Q: The binder covers a helical surface of proteasome activator subunit 1 from Elapidae, where aromatic and aliphatic side chains lie among charged ones.

The target is: DKMGQYFLNQWLASQGLCSKANPGFSSISPSSPAPPCGPVCHNEKITALLNRVKPEIQGAKEKLNVICLWLQLLVPRIEDGNNFGVAVQEKVYELLTAARTKLEGFQTHISKYYSERGDAVSKAAKSPHVGDYRQLVHEIDEAEYAEIRFMINELRNIYAVIYDSVLKNFDKIKKPRDENKGMIY

The starting minibinder, of 69 residues, is: RSRRRRRLLLDAEEFEELIDDFVDSMVDAVKALRGDDDGEERKERFKKFKKEFKESFREAIRRARRRRR

The two are predicted to dock like this:
């Protein structure tokens, strides 16, 4: 929708990318006449967006690992390992774990999109008289475009939630030995 | 290249860059989701957070290295 498209456009601008990359040469030479059946290509727009989002997903996972390391280094080594940590630190770990799981789900989803689209295209190629099979490919692509907007918004939500949790609780996280029924968000 | 060996030695410059990127990502996300209405106060809060977070990280790393010895 319009909000998702707005975030996508703002995200592209914030990356210093304007999708104006013009390959000086493609290994696939365009022919003058369009192929009669249309080659069974990727959706070029969706593929470009996914190639932009994939590094951001992986980068977010790496940044979450930085916060995890920071928390581990701040906590004094605990010999038994099962002592209640500061409740604030434990809640932040829960947020980081949930975020990482969501990001991994996005990575799995991207692989699944290509698999499902490939299956749908193969079926459409085998039954070219059946317009419903061609429509299925279109529906898969429309759903993926919406999912890409969702993934970008969720990346921003993850960062903002972690920022709020770390900022609001920063002193307690740095010095966890206090009696710690403090706020966590 | 010898990137593997440098990573095993815990490259402090690489950590600093990663921390900067992370804080910038958080700031960008907050701006995108919440607007920029109180820009000077929010900007100063972000600068303070970034400085304190990096100092906290450096201190934690120094402490861990001393315990390892």
């Amino acid at each position: 929708d319009k909000m998702g498209q707005y975030f996508l456009n703002q995200w592209l601008a914030s990356q210093g990318l304007c999708s104006k990359a013009n390959p000086g040469f493609s290994s696939i030479s365009p022919s003058s006449p369009a192929p009669p059946c249309g080659p069974v290509c990727h959706n070029e727009k969706i593929t470009a967006l996914l190639n932009r989002v994939k590094p951001e997903i992986q980068g977010a996972k790496e940044k979450l690992n930085v916060i995890c390391l920071w928390l581990q280094l701040l906590v004094p080594r605990i010999e038994d390992g099962n002592n209640f940590g500061v409740a604030v630190q434990e809640k932040v770990y829960e947020l980081l774990t949930a975020a990482r799981t969501k990001l991994e789900g996005f990575q799995t989803h991207i692989s699944k999109y290509y698999s499902e689209r490939g299956d749908a295209v193969s079926k459409a190629a085998k039954s070219p008289h059946v317009g419903d099979y061609r429509q299925l490919v279109h529906e898969i692509d429309e759903a993926e475009y919406a999912e890409i907007r969702f993934m970008i918004n969720e990346l921003r939500n993850i960062y903002a939630v972690i920022y709020d949790s770390v900022l609001k609780n920063f002193d307690k996280i740095k010095k966890p030995r206090d009696e710690n029924k403090g706020m966590i968000y | 290249r010898s990137r593997r060996r440098r990573r095993l030695l815990l490259d402090a410059e690489e950590f600093e860059e990663l921390i900067d990127d992370f804080v910038d990502s958080m700031v960008d996300a907050v701006k995108a989701l919440r607007g920029d209405d109180d820009g000077e106060e929010r900007k100063e809060r972000f600068k303070k957070f970034k400085k304190e977070f990096k100092e906290s990280f450096r201190e934690a790393i120094r402490r861990a290295r001393r315990r390892r010895r």

How do they meet?

A: Two binder helices share the surface. On the first, F22, M26 and V30 cover the target's I67, Y159 and Y163. On the second, F49, F53 and F57 meet a patch including the target's W70, L167 and F170. Every structure and binding outcome here is a prediction, with no measurement behind it.

Q: What do F53S and I61M do?

A: Predicted binding is stronger, so this variant becomes the parent, the design that receives further replacements. F53 lies against the target's I67, W70 and F170, whereas serine keeps only F170; M61 makes no lasting contact. Binder residues F15, F22 and M26 gain contacts, suggesting that removing the ring lets the first helix settle, though neither replacement is tested alone.

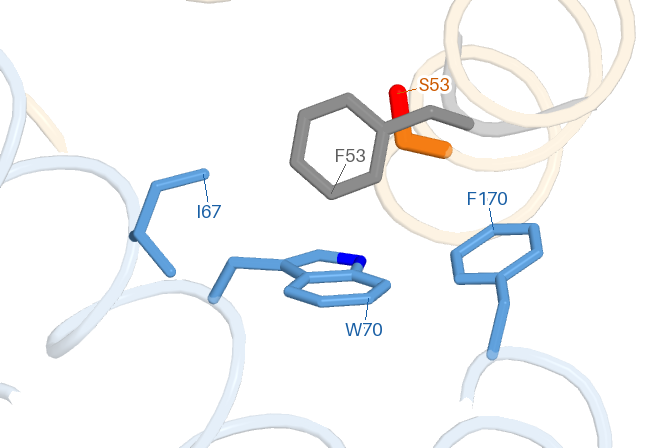
F53S, with the old side chain gray, the new one orange, and target residues I67, W70 and F170 blue. In every panel, a dashed line is a polar contact in that particular model; a bond that most other predictions lack is treated as absent in the text.

Q: And I19M with S25V?

A: The variant ranks far worse and cannot be placed reliably. In the parent, I19 grazes the target's I67, and S25 hydrogen-bonds to its K63. Valine lacks the necessary hydroxyl, which may contribute.

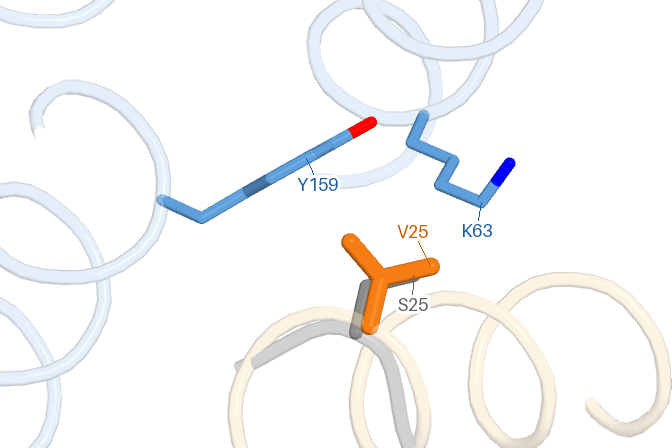
S25V beside the target's K63 and Y159.

Q: What about D21S and F22L?

A: They bring a large predicted gain and are carried forward. D21 hardly reaches the target's K63, but serine hydrogen-bonds to it. Leucine retains the ring's contacts with the target's K63, I67 and Y159, giving up I162. The new bond, the smaller hydrophobe or both could be responsible.

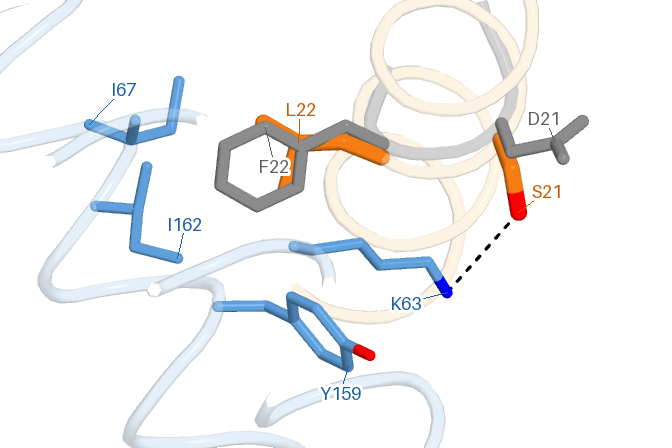
F22L and D21S with the target's K63, I67, Y159 and I162.

Q: How does R4L fare?

A: It ranks about level and is not kept. Neither side chain at this loop position stays in contact with the target.

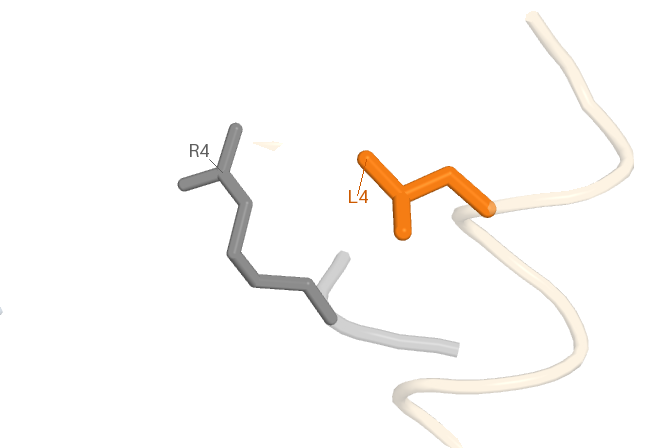
R4L, with the old binder overlaid on the new pose and no target residue near enough to draw.

Q: What happens with F57T and R67E?

A: Predicted binding is much weaker, with no dependable pose. Glutamate might be expected to relieve repulsion between the binder's R67 and the target's R77. However, threonine offers little to replace the ring of F57 against the target's L73, which may outweigh any benefit.

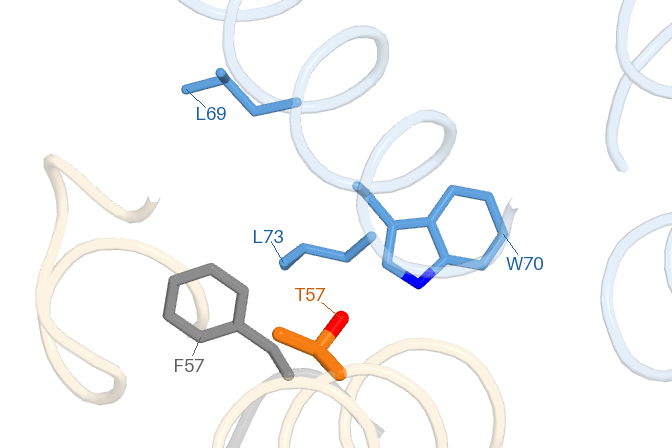
F57T near the target's L69, W70 and L73.

Q: And F46Y with F57M?

A: The prediction is essentially unchanged, and the parent stays. The binder shifts: Y46 only brushes the target's Y163, and M57 meets W70 instead of L73. The first helix gains some contacts and loses others, so the effects may cancel.

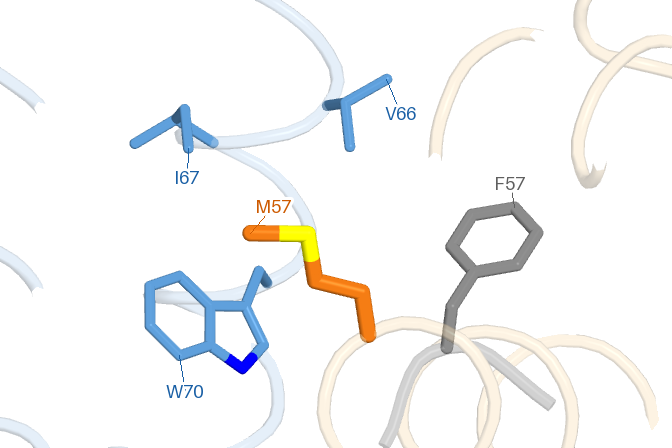
F57M with the target's V66, I67 and W70, the old binder overlaid on the new pose.

Q: What follows from A29G and S53M?

A: The variant comes out far behind in the prediction. Glycine loses the methyl group that rests on the target's R156, and it generally destabilizes helices. M53 adds the target's F170 to its W70 contact, while the binder's F15 loses V66 and W70. Renewed bulk at 53 may disturb the first helix, but either replacement could be at fault.

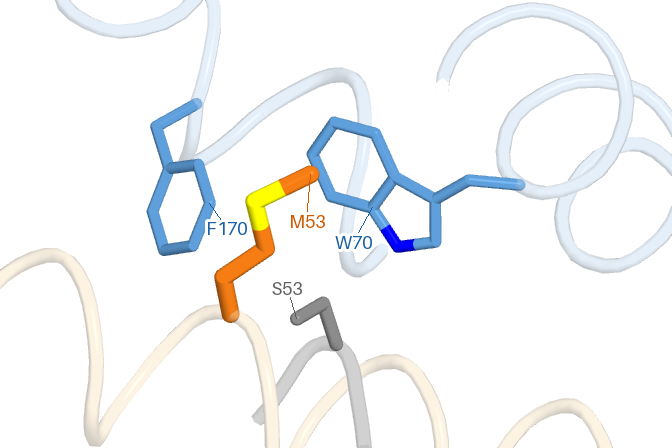
S53M beside the target's W70 and F170.

Q: How about M26L with F57M?

A: This pair is expected to reduce affinity sharply. Leucine keeps the target's Y159, I162 and L167 but misses Y163, while M57 touches both W70 and L73. Since F57M also appears in a neutral pair, suspicion falls on losing the reach of M26, without proof.

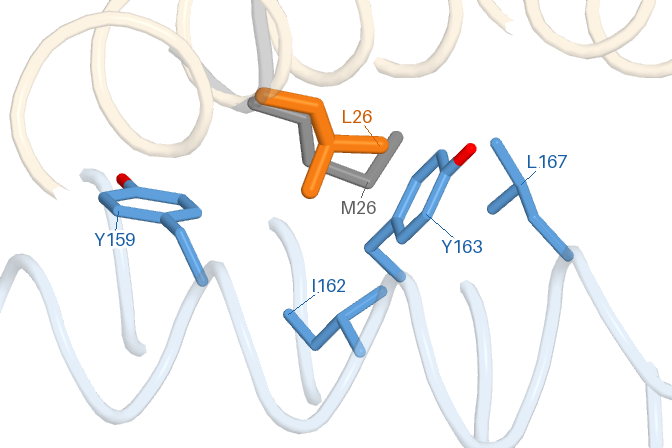
M26L among the target's Y159, I162, Y163 and L167.

Q: What does F49L do?

A: It ranks far worse, leaving the pose uncertain. F49 sits against the target's V166, L167 and F170, and hydrophobicity alone seems insufficient there. The ring's size and shape probably matter.

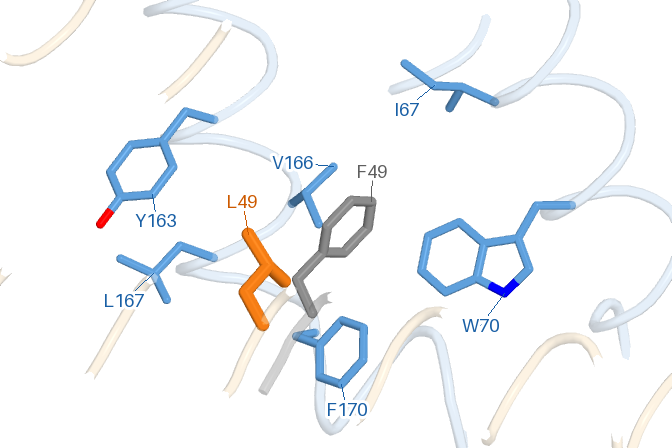
F49L with target residues including V166, L167 and F170.

Q: And R7I with M26K?

A: The predicted loss is large, and no convincing complex forms. R7 is a loop residue with no stable target contact. The likelier cause is lysine bringing a charge into the hydrophobic site formed by the target's Y159, I162, Y163 and L167.

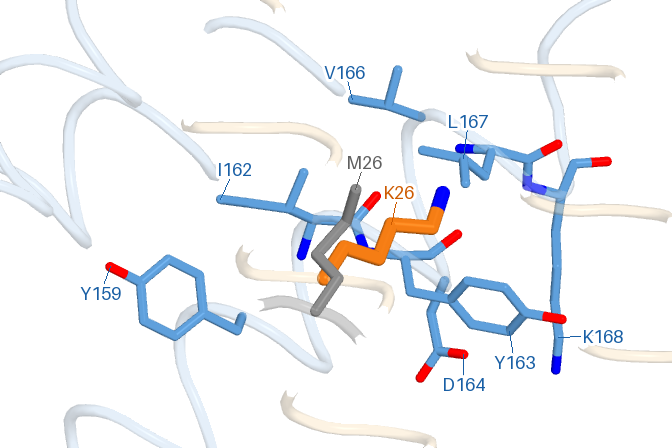
M26K overlaid on the parent's pose, near target residues including Y159, I162, Y163 and L167.

Q: What about L33I?

A: Predicted binding holds roughly steady, and the parent is retained. Both isomers lean on the target's R156, which apparently accepts either branching pattern.

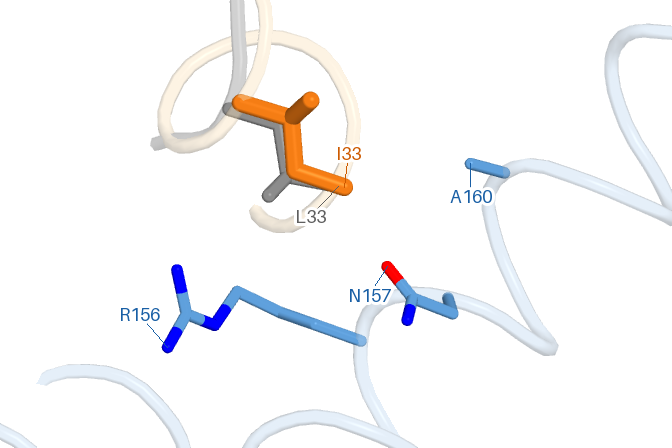
L33I beside the target's R156, N157 and A160.

Q: How do R45E and E52D fare?

A: The variant ranks worse. E45 keeps the hydrogen bond to the target's Y163 and removes a like-charge pairing with K168, but also loses the packing against that lysine. D52 preserves the salt bridge to the target's K174. The charges look more favorable, so the contacts do not readily explain the result.

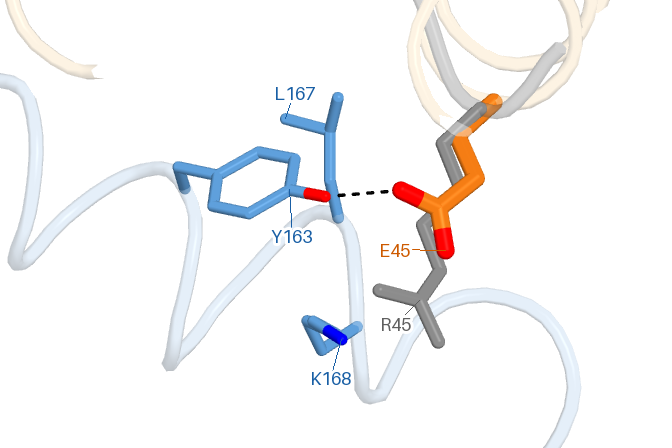
R45E with the target's Y163, L167 and K168.

Q: And S21T with K48W?

A: Predicted binding is weaker. T21 loses the hydrogen bond to the target's K63. W48 spreads over the target's W70, F170 and K174 but gives up lysine's salt bridge to D171, and the binder's F49 loses F170. The added surface apparently fails to repay those losses.

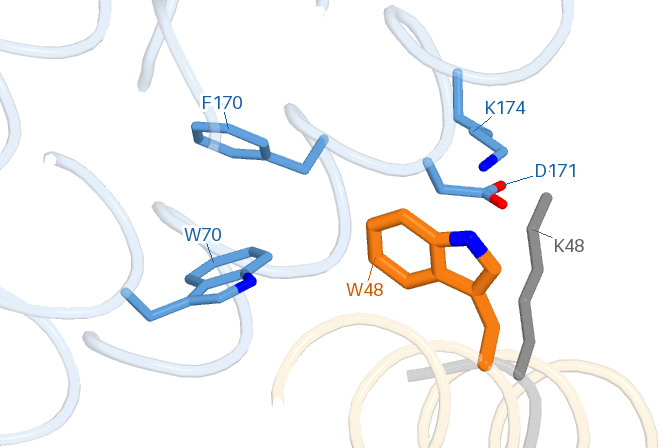
K48W near the target's W70, F170, D171 and K174.

Q: What happens with L22Q and F49W?

A: The variant falls far behind in the prediction and has no trustworthy placement. Glutamine puts a polar amide where leucine meets the target's I67 and Y159, and tryptophan may be too large for the site of F49. Their effects cannot be separated.

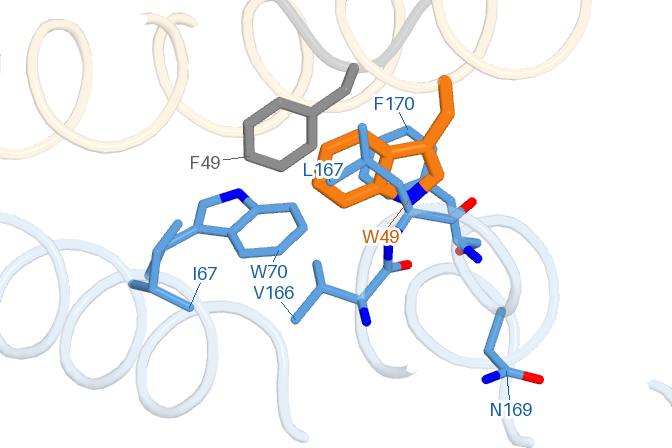
F49W overlaid on the parent's pose, with target residues including W70, V166, L167 and F170.

Q: What does V30A do?

A: It is expected to reduce affinity greatly. Valine reaches the target's Y163, whereas alanine makes no persistent contact. The salt bridge from the binder's R34 to the target's D164 also disappears, suggesting that valine helps seat this end of the helix.

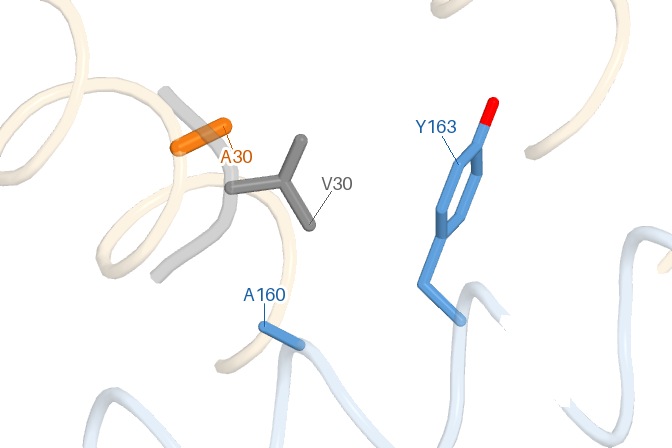
V30A beside the target's A160 and Y163.

Q: And A29D?

A: It ranks far worse, with no reliable pose. Aspartate might seem a natural partner for the target's R156, which alanine touches, but the space may be too tight for a carboxylate that must shed its water.

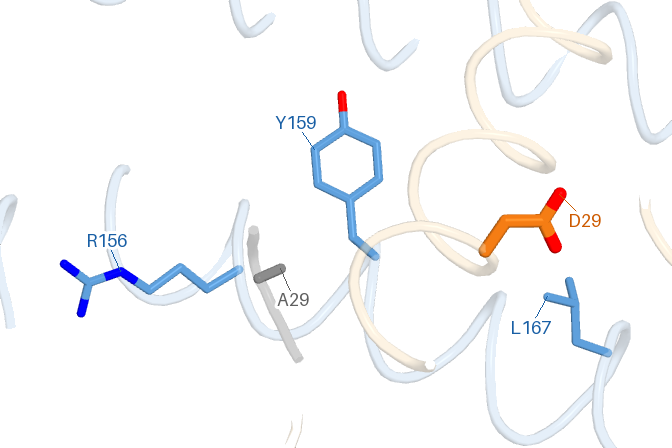
A29D overlaid on the parent's pose, with the target's R156, Y159 and L167.

Q: What about F46Y alone?

A: It comes out ahead in the prediction and is kept. Tyrosine preserves the contacts with the target's Y163 and L167, while the binder's V30 gains A160 and its A32 gains R156. The binder's R45 also loses its like-charge pairing with the target's K168. No hydrogen bond from the new hydroxyl to the target appears, so subtle reseating may be the cause. F57M seems to mask this benefit in the earlier pair.

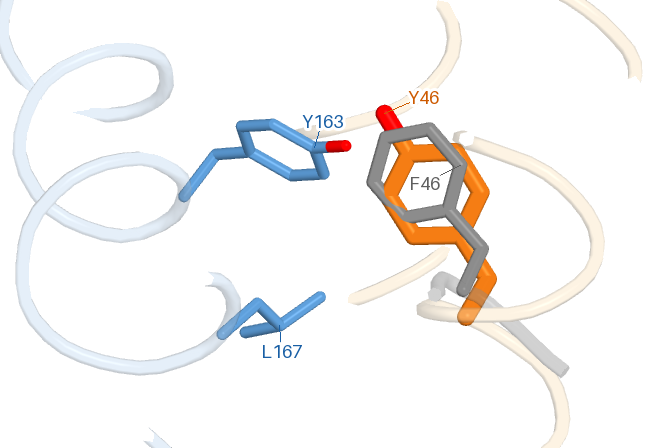
F46Y against the target's Y163 and L167.

Q: Which design ranks best overall?

A: The one carrying D21S, F22L, F46Y, F53S and I61M. It ranks far better than the start, and its interface is predicted with confidence.

Its sequence is: RSRRRRRLLLDAEEFEELIDSLVDSMVDAVKALRGDDDGEERKERYKKFKKESKESFREAMRRARRRRR

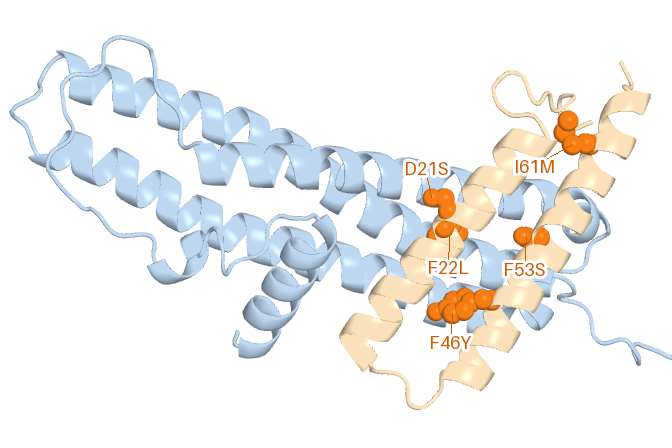
The final complex, with the target pale blue, the binder pale orange and side chains that differ from the start as orange spheres.

Q: What does this target want from a binder?

A: The predictions favor closely fitted hydrophobic side chains. On the first helix, L22, M26 and V30 cover the target's I67, Y159 and Y163, with a small alanine at 29 against R156. On the second, aromatic Y46, F49 and F57 cover the target's Y163, L167, F170 and L73. Serines at binder positions 21 and 25 hydrogen-bond to the target's K63, while the binder's R34, K48 and E52 form salt bridges to D164, D171 and K174.

The clearest things to avoid in the binder are aspartate at 29, alanine at 30 and leucine at 49. Paired replacements also argue, less certainly, against bulk at 53, polar side chains at 22, 26 or 57, and giving up the serines facing the target's K63.